Designing a small helical binder for a colicin D immunity protein

This site poses a problem of mixed chemistry: acidic side chains, arginines and exposed backbone lie among hydrophobic patches, so a binder must cover the greasy surfaces while finding partners for the polar groups it buries. The target is a Sphingobacterium protein containing a colicin D immunity domain. All structures and outcomes here are computed predictions, and none comes from an assay.

Target sequence: MTKGSTNTENTNFQKYLDLIRGFLSKEITSSVFETRFLQLRREDSQWMKSFSDHKGYRILDTLFLDVDEYVPDELYDLRDQFNINESELRKRLSAHLILLEQILL

Starting binder, 75 residues: MSNKEKQYKKVEKLVEVAKKENFPSAIVSSLEKLVAENKAKEQYDILKKRVDYKKKFISPKLTELLEEFLELIKQ

A model of the two together, with the target as the first chain:
């Protein structure tokens, strides 16, 4: 990947996308995805710079809030309109993955 | 101080700590809305299960404050 890429932007951005792809392809479970996605965000020392410089990170920020709202189906309760289940999480990630992949191009 | 005022102040502290930790916290945002709508107590059992699940992803300080909030609304 040579055009439109920088080492800093693509290294971490690609890692987030790989996790999303792994989850949507069912290579990893929702529990594994939740853990790794949130851990990668927590460990990303360049987050604030990337967020200001890279519009893909605004999409990622929205998705981090979605993952934070997610609970497993056994904890999901219709009375709590602030939680999302795995089905809704998959919908939101699928809808945004197309946009995230276009940013790589 | 009324229980609602105590709830509001506890949520303000939660927001402050989550912001200082630069970590997204949808559960804290949910609590803001529930307190404003006077719905926190009726959702105690849901909130407790959610906090118990999510505490592995949040700091010990946020966990402590969330558990204090739960005790406040349990009454």
């Amino acid at each position: 990947m040579t055009k439109g890429s920088t080492n800093t932007e693509n290294t971490n951005f690609q890692k987030y996308l790989d996790l999303i792809r792994g989850f949507l392809s069912k290579e990893i479970t929702s529990s594994v995805f939740e853990t790794r996605f949130l851990q990668l965000r927590r460990e990303d020392s360049q987050w604030m710079k990337s967020f200001s410089d890279h519009k893909g990170y605004r999409i990622l920020d929205t998705l981090f809030l979605d993952v934070d709202e997610y609970v497993p189906d056994e904890l999901y309760d219709l009375r709590d309109q602030f939680n999302i289940n795995e089905s809704e999480l998959r919908k939101r990630l699928s809808a945004h993955l197309i946009l995230l992949e276009q940013i790589l191009l | 101080m009324s229980n609602k005022e105590k709830q509001y102040k506890k949520v303000e502290k939660l927001v402050e700590v989550a912001k200082k930790e630069n970590f997204p916290s949808a559960i804290v945002s949910s609590l803001e809305k529930l307190v404003a709508e006077n719905k926190a107590k009726e959702q105690y059992d849901i909130l407790k299960k959610r906090v118990d699940y999510k505490k592995k992803f949040i700091s010990p300080k946020l966990t402590e404050l969330l558990e204090e909030f739960l005790e406040l609304i349990k009454q």

The binder meets the target with its second and third helices and the loop preceding the second. This design is the initial baseline, and each variant is built on and compared with the baseline of the moment.

The first variant makes R50Y and Y53V in helix 3. R50 forms a salt bridge with target D80, while Y53 hydrogen-bonds to target E34 and lies against P72 and L75. The pair is predicted to be severely damaging. No reliable pose emerges, plausibly because tyrosine lacks the charge and valine the reach.

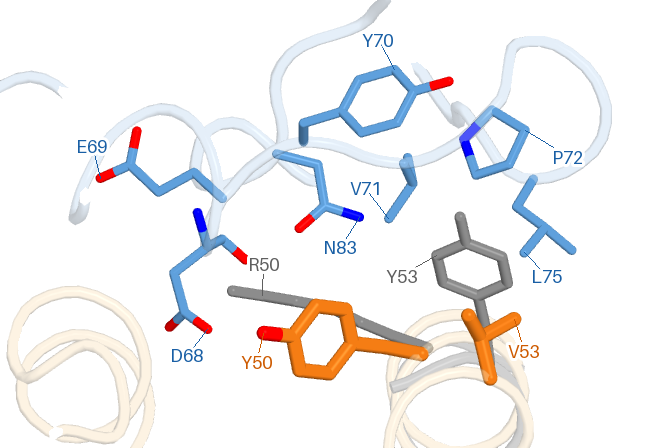
R50Y and Y53V overlaid on the earlier pose near target V71, P72 and L75, with old side chains gray, new ones orange and target residues blue. The close-ups each come from a single predicted structure, whose polar contacts are dashed; only those that persist from model to model count as bonds in the text.

Next come S30G, K33R and K54R. S30 and K33 rest on target F82; K54 pairs with target E34 and hydrogen-bonds to the backbone of V67, D68 and Y70. The set is predicted to be damaging, and the binder's placement becomes uncertain. Arginine may fit that backbone cluster poorly, or glycine may loosen helix 2.

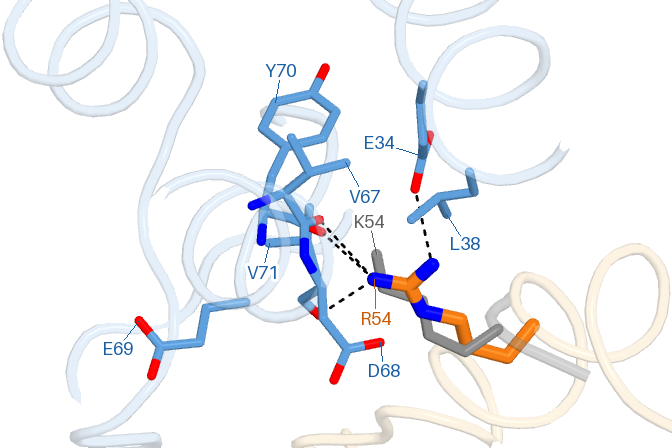
K54R beside target E34, V67, D68 and Y70.

Q43W, K54L and F57H alter the same lysine, a glutamine bonded to the backbone of target R79, and a phenylalanine covering target E34, T35 and L38. Together they are predicted to be very damaging. There is no dependable pose, but leucine cannot supply the lysine's polar bonds, a likely contributor.

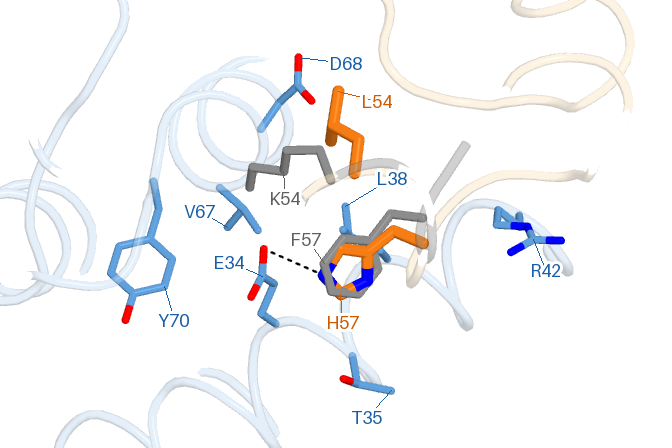
F57H and K54L near target E34, L38 and D68.

Another variant combines Q43L and F57V with I46D, whose isoleucine lies against target D77, R79 and D80. It is predicted to be strongly damaging, leaving no credible complex. Aspartate may be repelled by the target's aspartates, and valine would cover less than the ring.

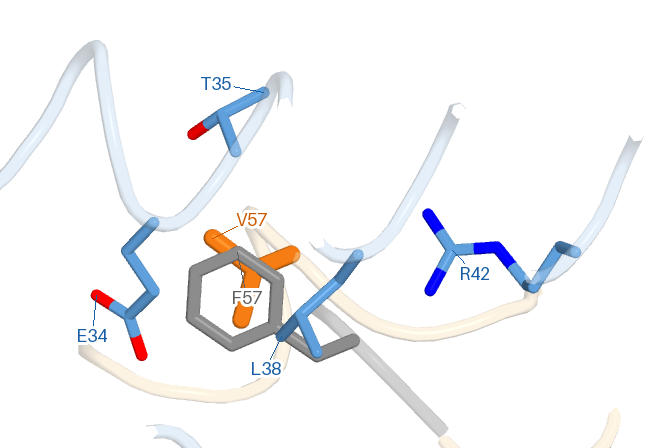
F57V facing target E34, T35, L38 and R42.

A26S changes a helix 2 alanine that touches target D68 and E69, with a backbone bond to D68, and R50K changes the partner of target D80. The combination is predicted to be advantageous and becomes the baseline. S26 adds hydrogen bonds to the side chain and backbone of target D68. K50 keeps the salt bridge while reaching target V71 and the backbone of F82. Either improved fit could account for the gain.

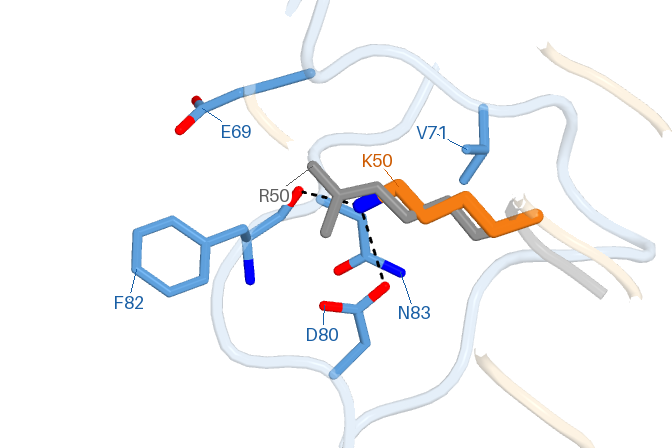
R50K among target V71, D80 and F82.

F23L, S25A and Y53M follow. F23 now sits against target L38, R41 and R42, S25 grazes target D68, and Y53 bonds to target E34. The prediction is that these edits are badly damaging. No convincing pose remains, perhaps because two aromatic rings and the tyrosine hydroxyl go at once.

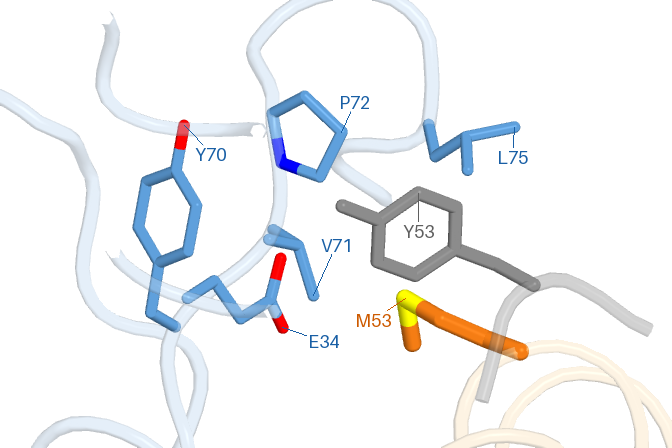
Y53M near target E34, P72 and L75.

S25G, K33F and F57Q replace the residues by target D68, F82 and L38, respectively. This variant is predicted to be damaging. F33 touches target Q81 and F82, and Q57 bonds to target T35, but Q57 leaves target E34 and the binder's loop loses its hold on target R41 and L38. The new contacts apparently fail to compensate.

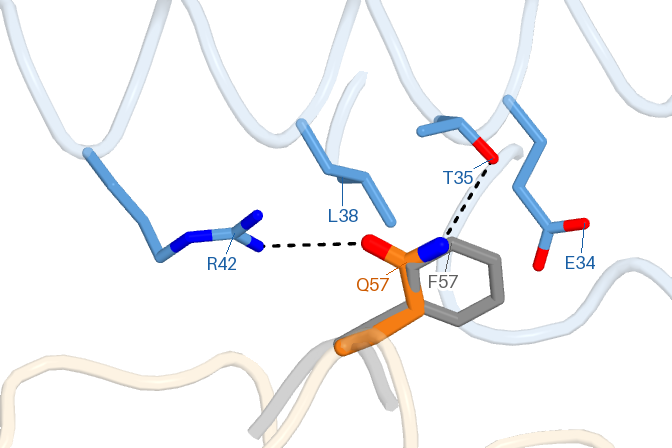
F57Q beside target E34, T35 and L38.

N22R, S25I and S30L alter a loop residue whose backbone bonds to target R41, the serine skimming target D68, and the serine on target F82. They are predicted to be advantageous, and all three enter the baseline. R22 reaches target F51 and forms a salt bridge with D61, despite the nearby positive charge of R41. The I25 backbone bonds to target D68, L30 covers target D80 and F82, and binder S29 joins it on F82. These gains seem to outweigh contacts lost by binder F23 and P24.

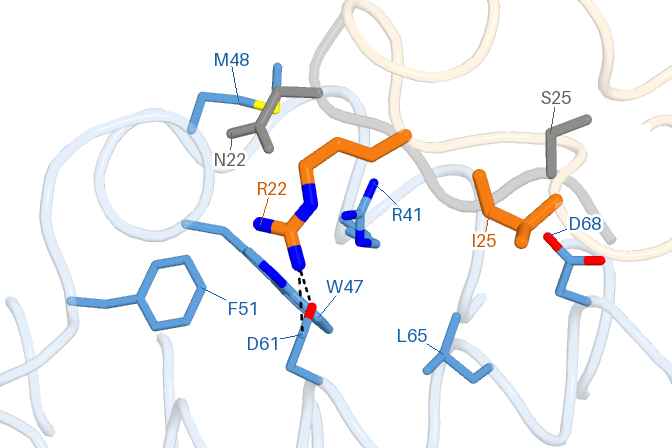
N22R and S25I near target R41, F51, D61 and D68.

R22Y, S29D and K50R then change the partners of target D61, F82 and D80, respectively. The result is predicted to be heavily damaging. Y22 lies on target W47 and M48 without the salt bridge, D29 makes no lasting contact, and R50 retains only target D80. The loss is probably shared.

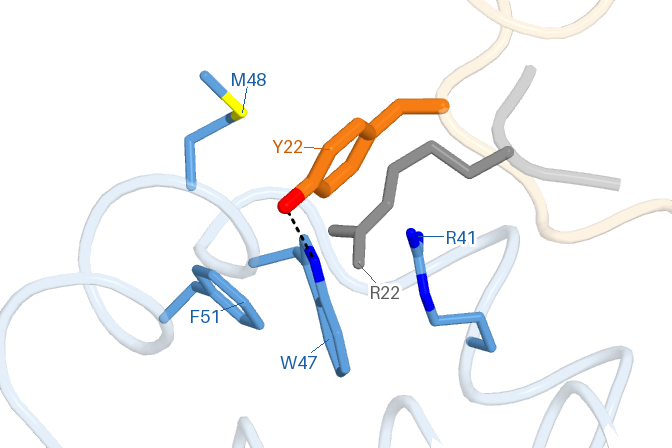
R22Y near target R41, W47, M48 and F51, with the old binder overlaid on the new pose.

R22N and K50R restore the original residues by target D61 and D80, while F57N replaces the ring over target L38. This too is predicted to be severely damaging. N57 bonds to target E34 and T35, but the D61 bridge and lysine's extra contacts disappear, and binder S26 and S29 lose contacts. New hydrogen bonds seem a poor exchange.

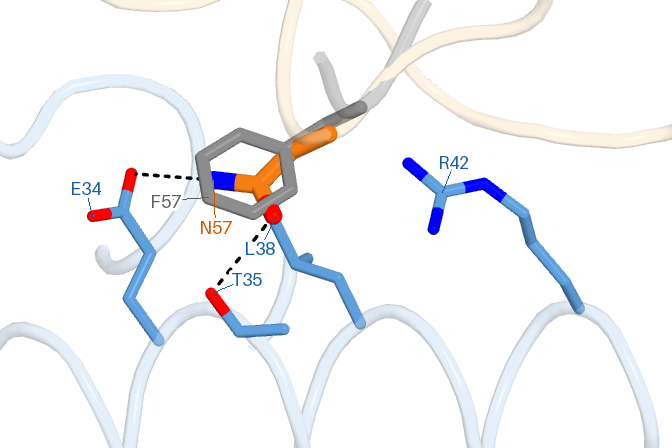
F57N against target E34, T35 and L38.

K33Q changes a lysine now lying along target Q81 and F82, and P60E a helix 4 proline with no stable target contact. The pair is predicted to be tolerated, with essentially no change, and the baseline stays. Q33 still touches target F82 and bonds to Q81, while E60 remains unengaged, suggesting that position 33 need not be charged.

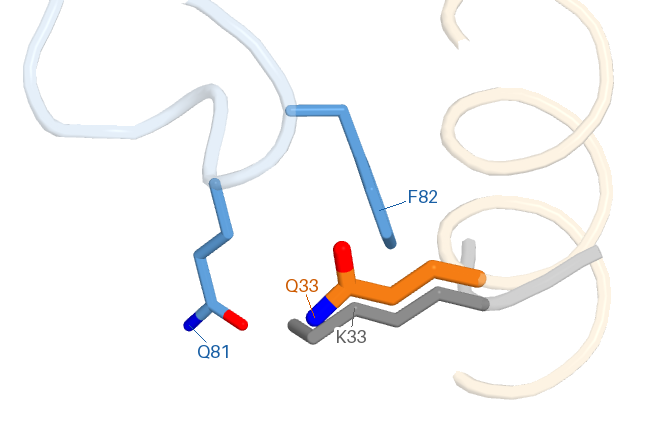
K33Q beside target Q81 and F82.

L30Y, Q43F and K54A affect the leucine on target D80 and F82, the glutamine against target R79, and the lysine paired with target E34. A strongly damaging effect is predicted, with no trustworthy pose. Alanine removes the lysine's whole network, and the added rings may crowd the target's loop.

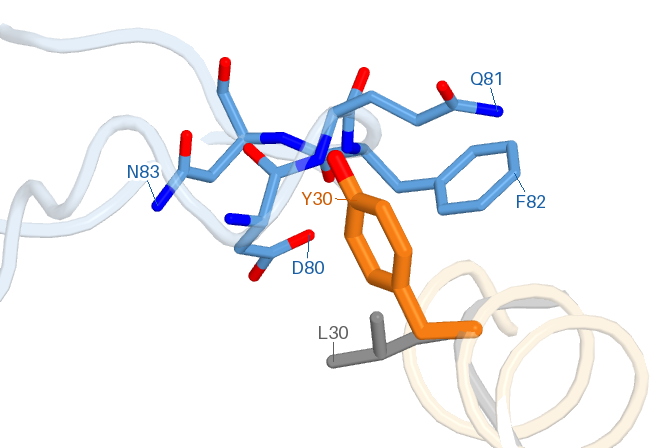
L30Y overlaid on the earlier pose near target D80, Q81 and F82.

K33S shortens the residue along target Q81 and F82, and D45Y replaces a helix 3 aspartate that forms a salt bridge with target R79. They are predicted to be very damaging. Neither new residue holds a contact, and binder S29 and L30 lose some of theirs, suggesting a weaker grip on this whole loop.

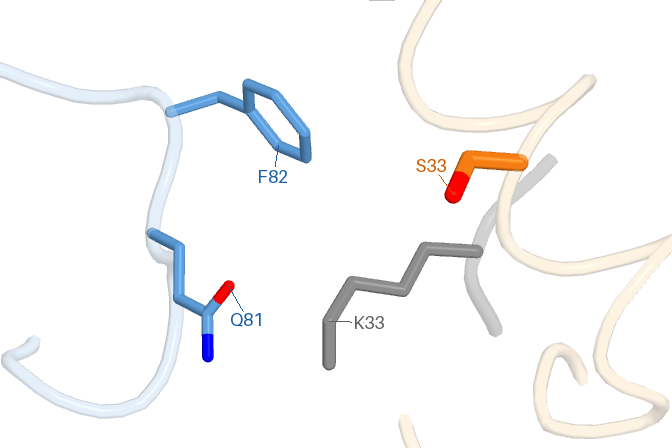
K33S near target Q81 and F82.

R22N returns with S29T and I46M, changing residues that touch target D61, F82 and the D77 to D80 stretch, respectively. The variant is predicted to be damaging. T29 and M46 keep their predecessors' contacts, whereas N22 trades target D61 and F51 for a backbone bond to R41. That trade is a likely cause, though binder S26 and K33 also lose contacts.

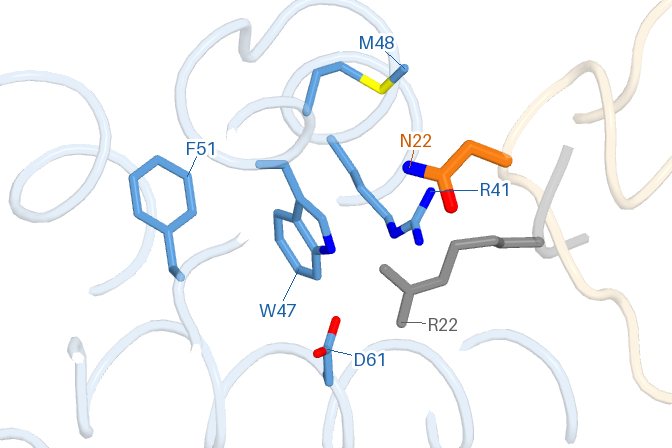
R22N near target R41, F51 and D61.

E21Q, L30N and I58P change a helix 1 residue brushing target R41, the leucine over target F82, and a loop residue without a regular contact. These are predicted to be severely damaging, and the pose is unresolved. Asparagine may suit the ring poorly, or proline may distort the backbone beside binder F57.

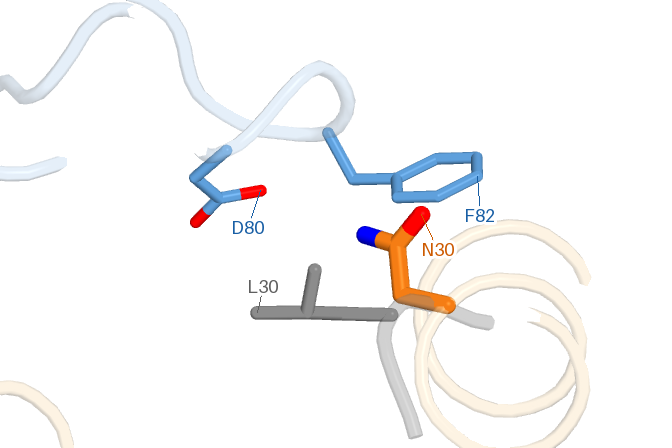
L30N overlaid on the earlier pose beside target D80 and F82.

R22K and I25T alter the arginine at target F51 and D61 and the isoleucine whose backbone bonds to target D68. The pair is predicted to be damaging. T25 hydrogen-bonds to target D68, but K22 settles by target R41 and M48 and misses D61. Positive charge alone therefore seems insufficient at position 22.

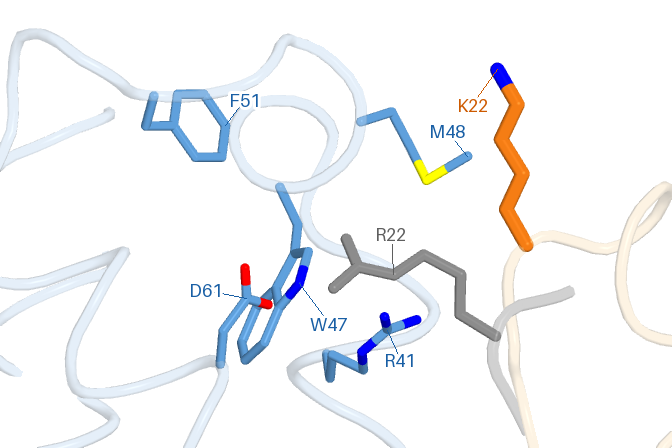
R22K near target R41, M48 and D61.

K50P, K54N and F57L replace the helix 3 partners of target D80, E34 and L38, respectively. The combination is predicted to be highly damaging, yielding no reliable pose. Both salt bridges become impossible, and proline probably disrupts the helix.

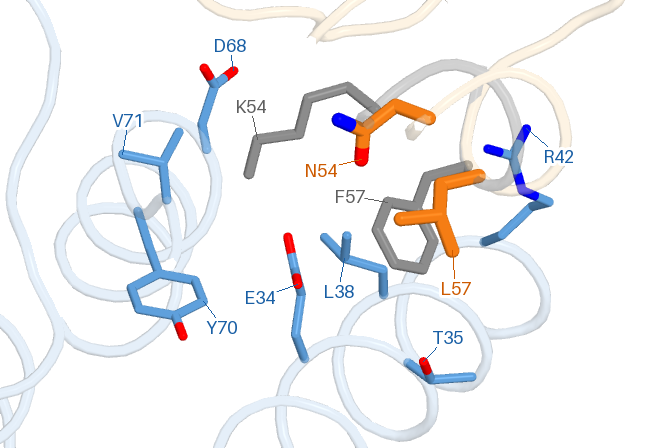
K54N and F57L overlaid on the earlier pose near target E34, L38 and D68.

The best design carries A26S, R50K, N22R, S25I and S30L. It is predicted to be strongly advantageous relative to the start, with a confidently modelled interface.

Final binder: MSNKEKQYKKVEKLVEVAKKERFPISIVSLLEKLVAENKAKEQYDILKKKVDYKKKFISPKLTELLEEFLELIKQ

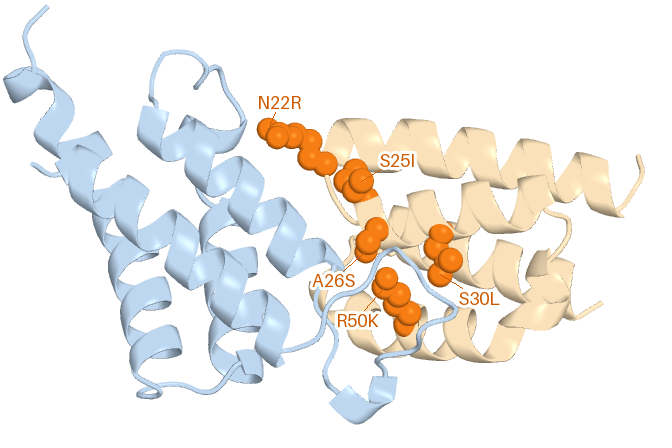
The final complex, with target pale blue, binder pale orange and side chains that differ from the start as orange spheres.

Because edits always come in groups, what this target wants at each position remains an inference. On helix 3, the predictions favor lysine at 50 for target D80 and at 54 for target E34 and the nearby backbone. They also favor aromatic Y53 and F57 over the target's P72, L75 and L38, with I46 and acidic D45 against the target loop around R79.

On helix 2, they favor a small hydroxyl at 26 for target D68, leucine at 30 over target F82, and a long polar residue, lysine or glutamine, at 33. Isoleucine at 25 comes with a gain, although its contact is through the backbone. In the preceding loop, arginine at 22 is the only residue tried that reaches target D61. The predictions argue against replacing K54, Y53 or F57, introducing proline along this face, or assuming that lysine and arginine are interchangeable.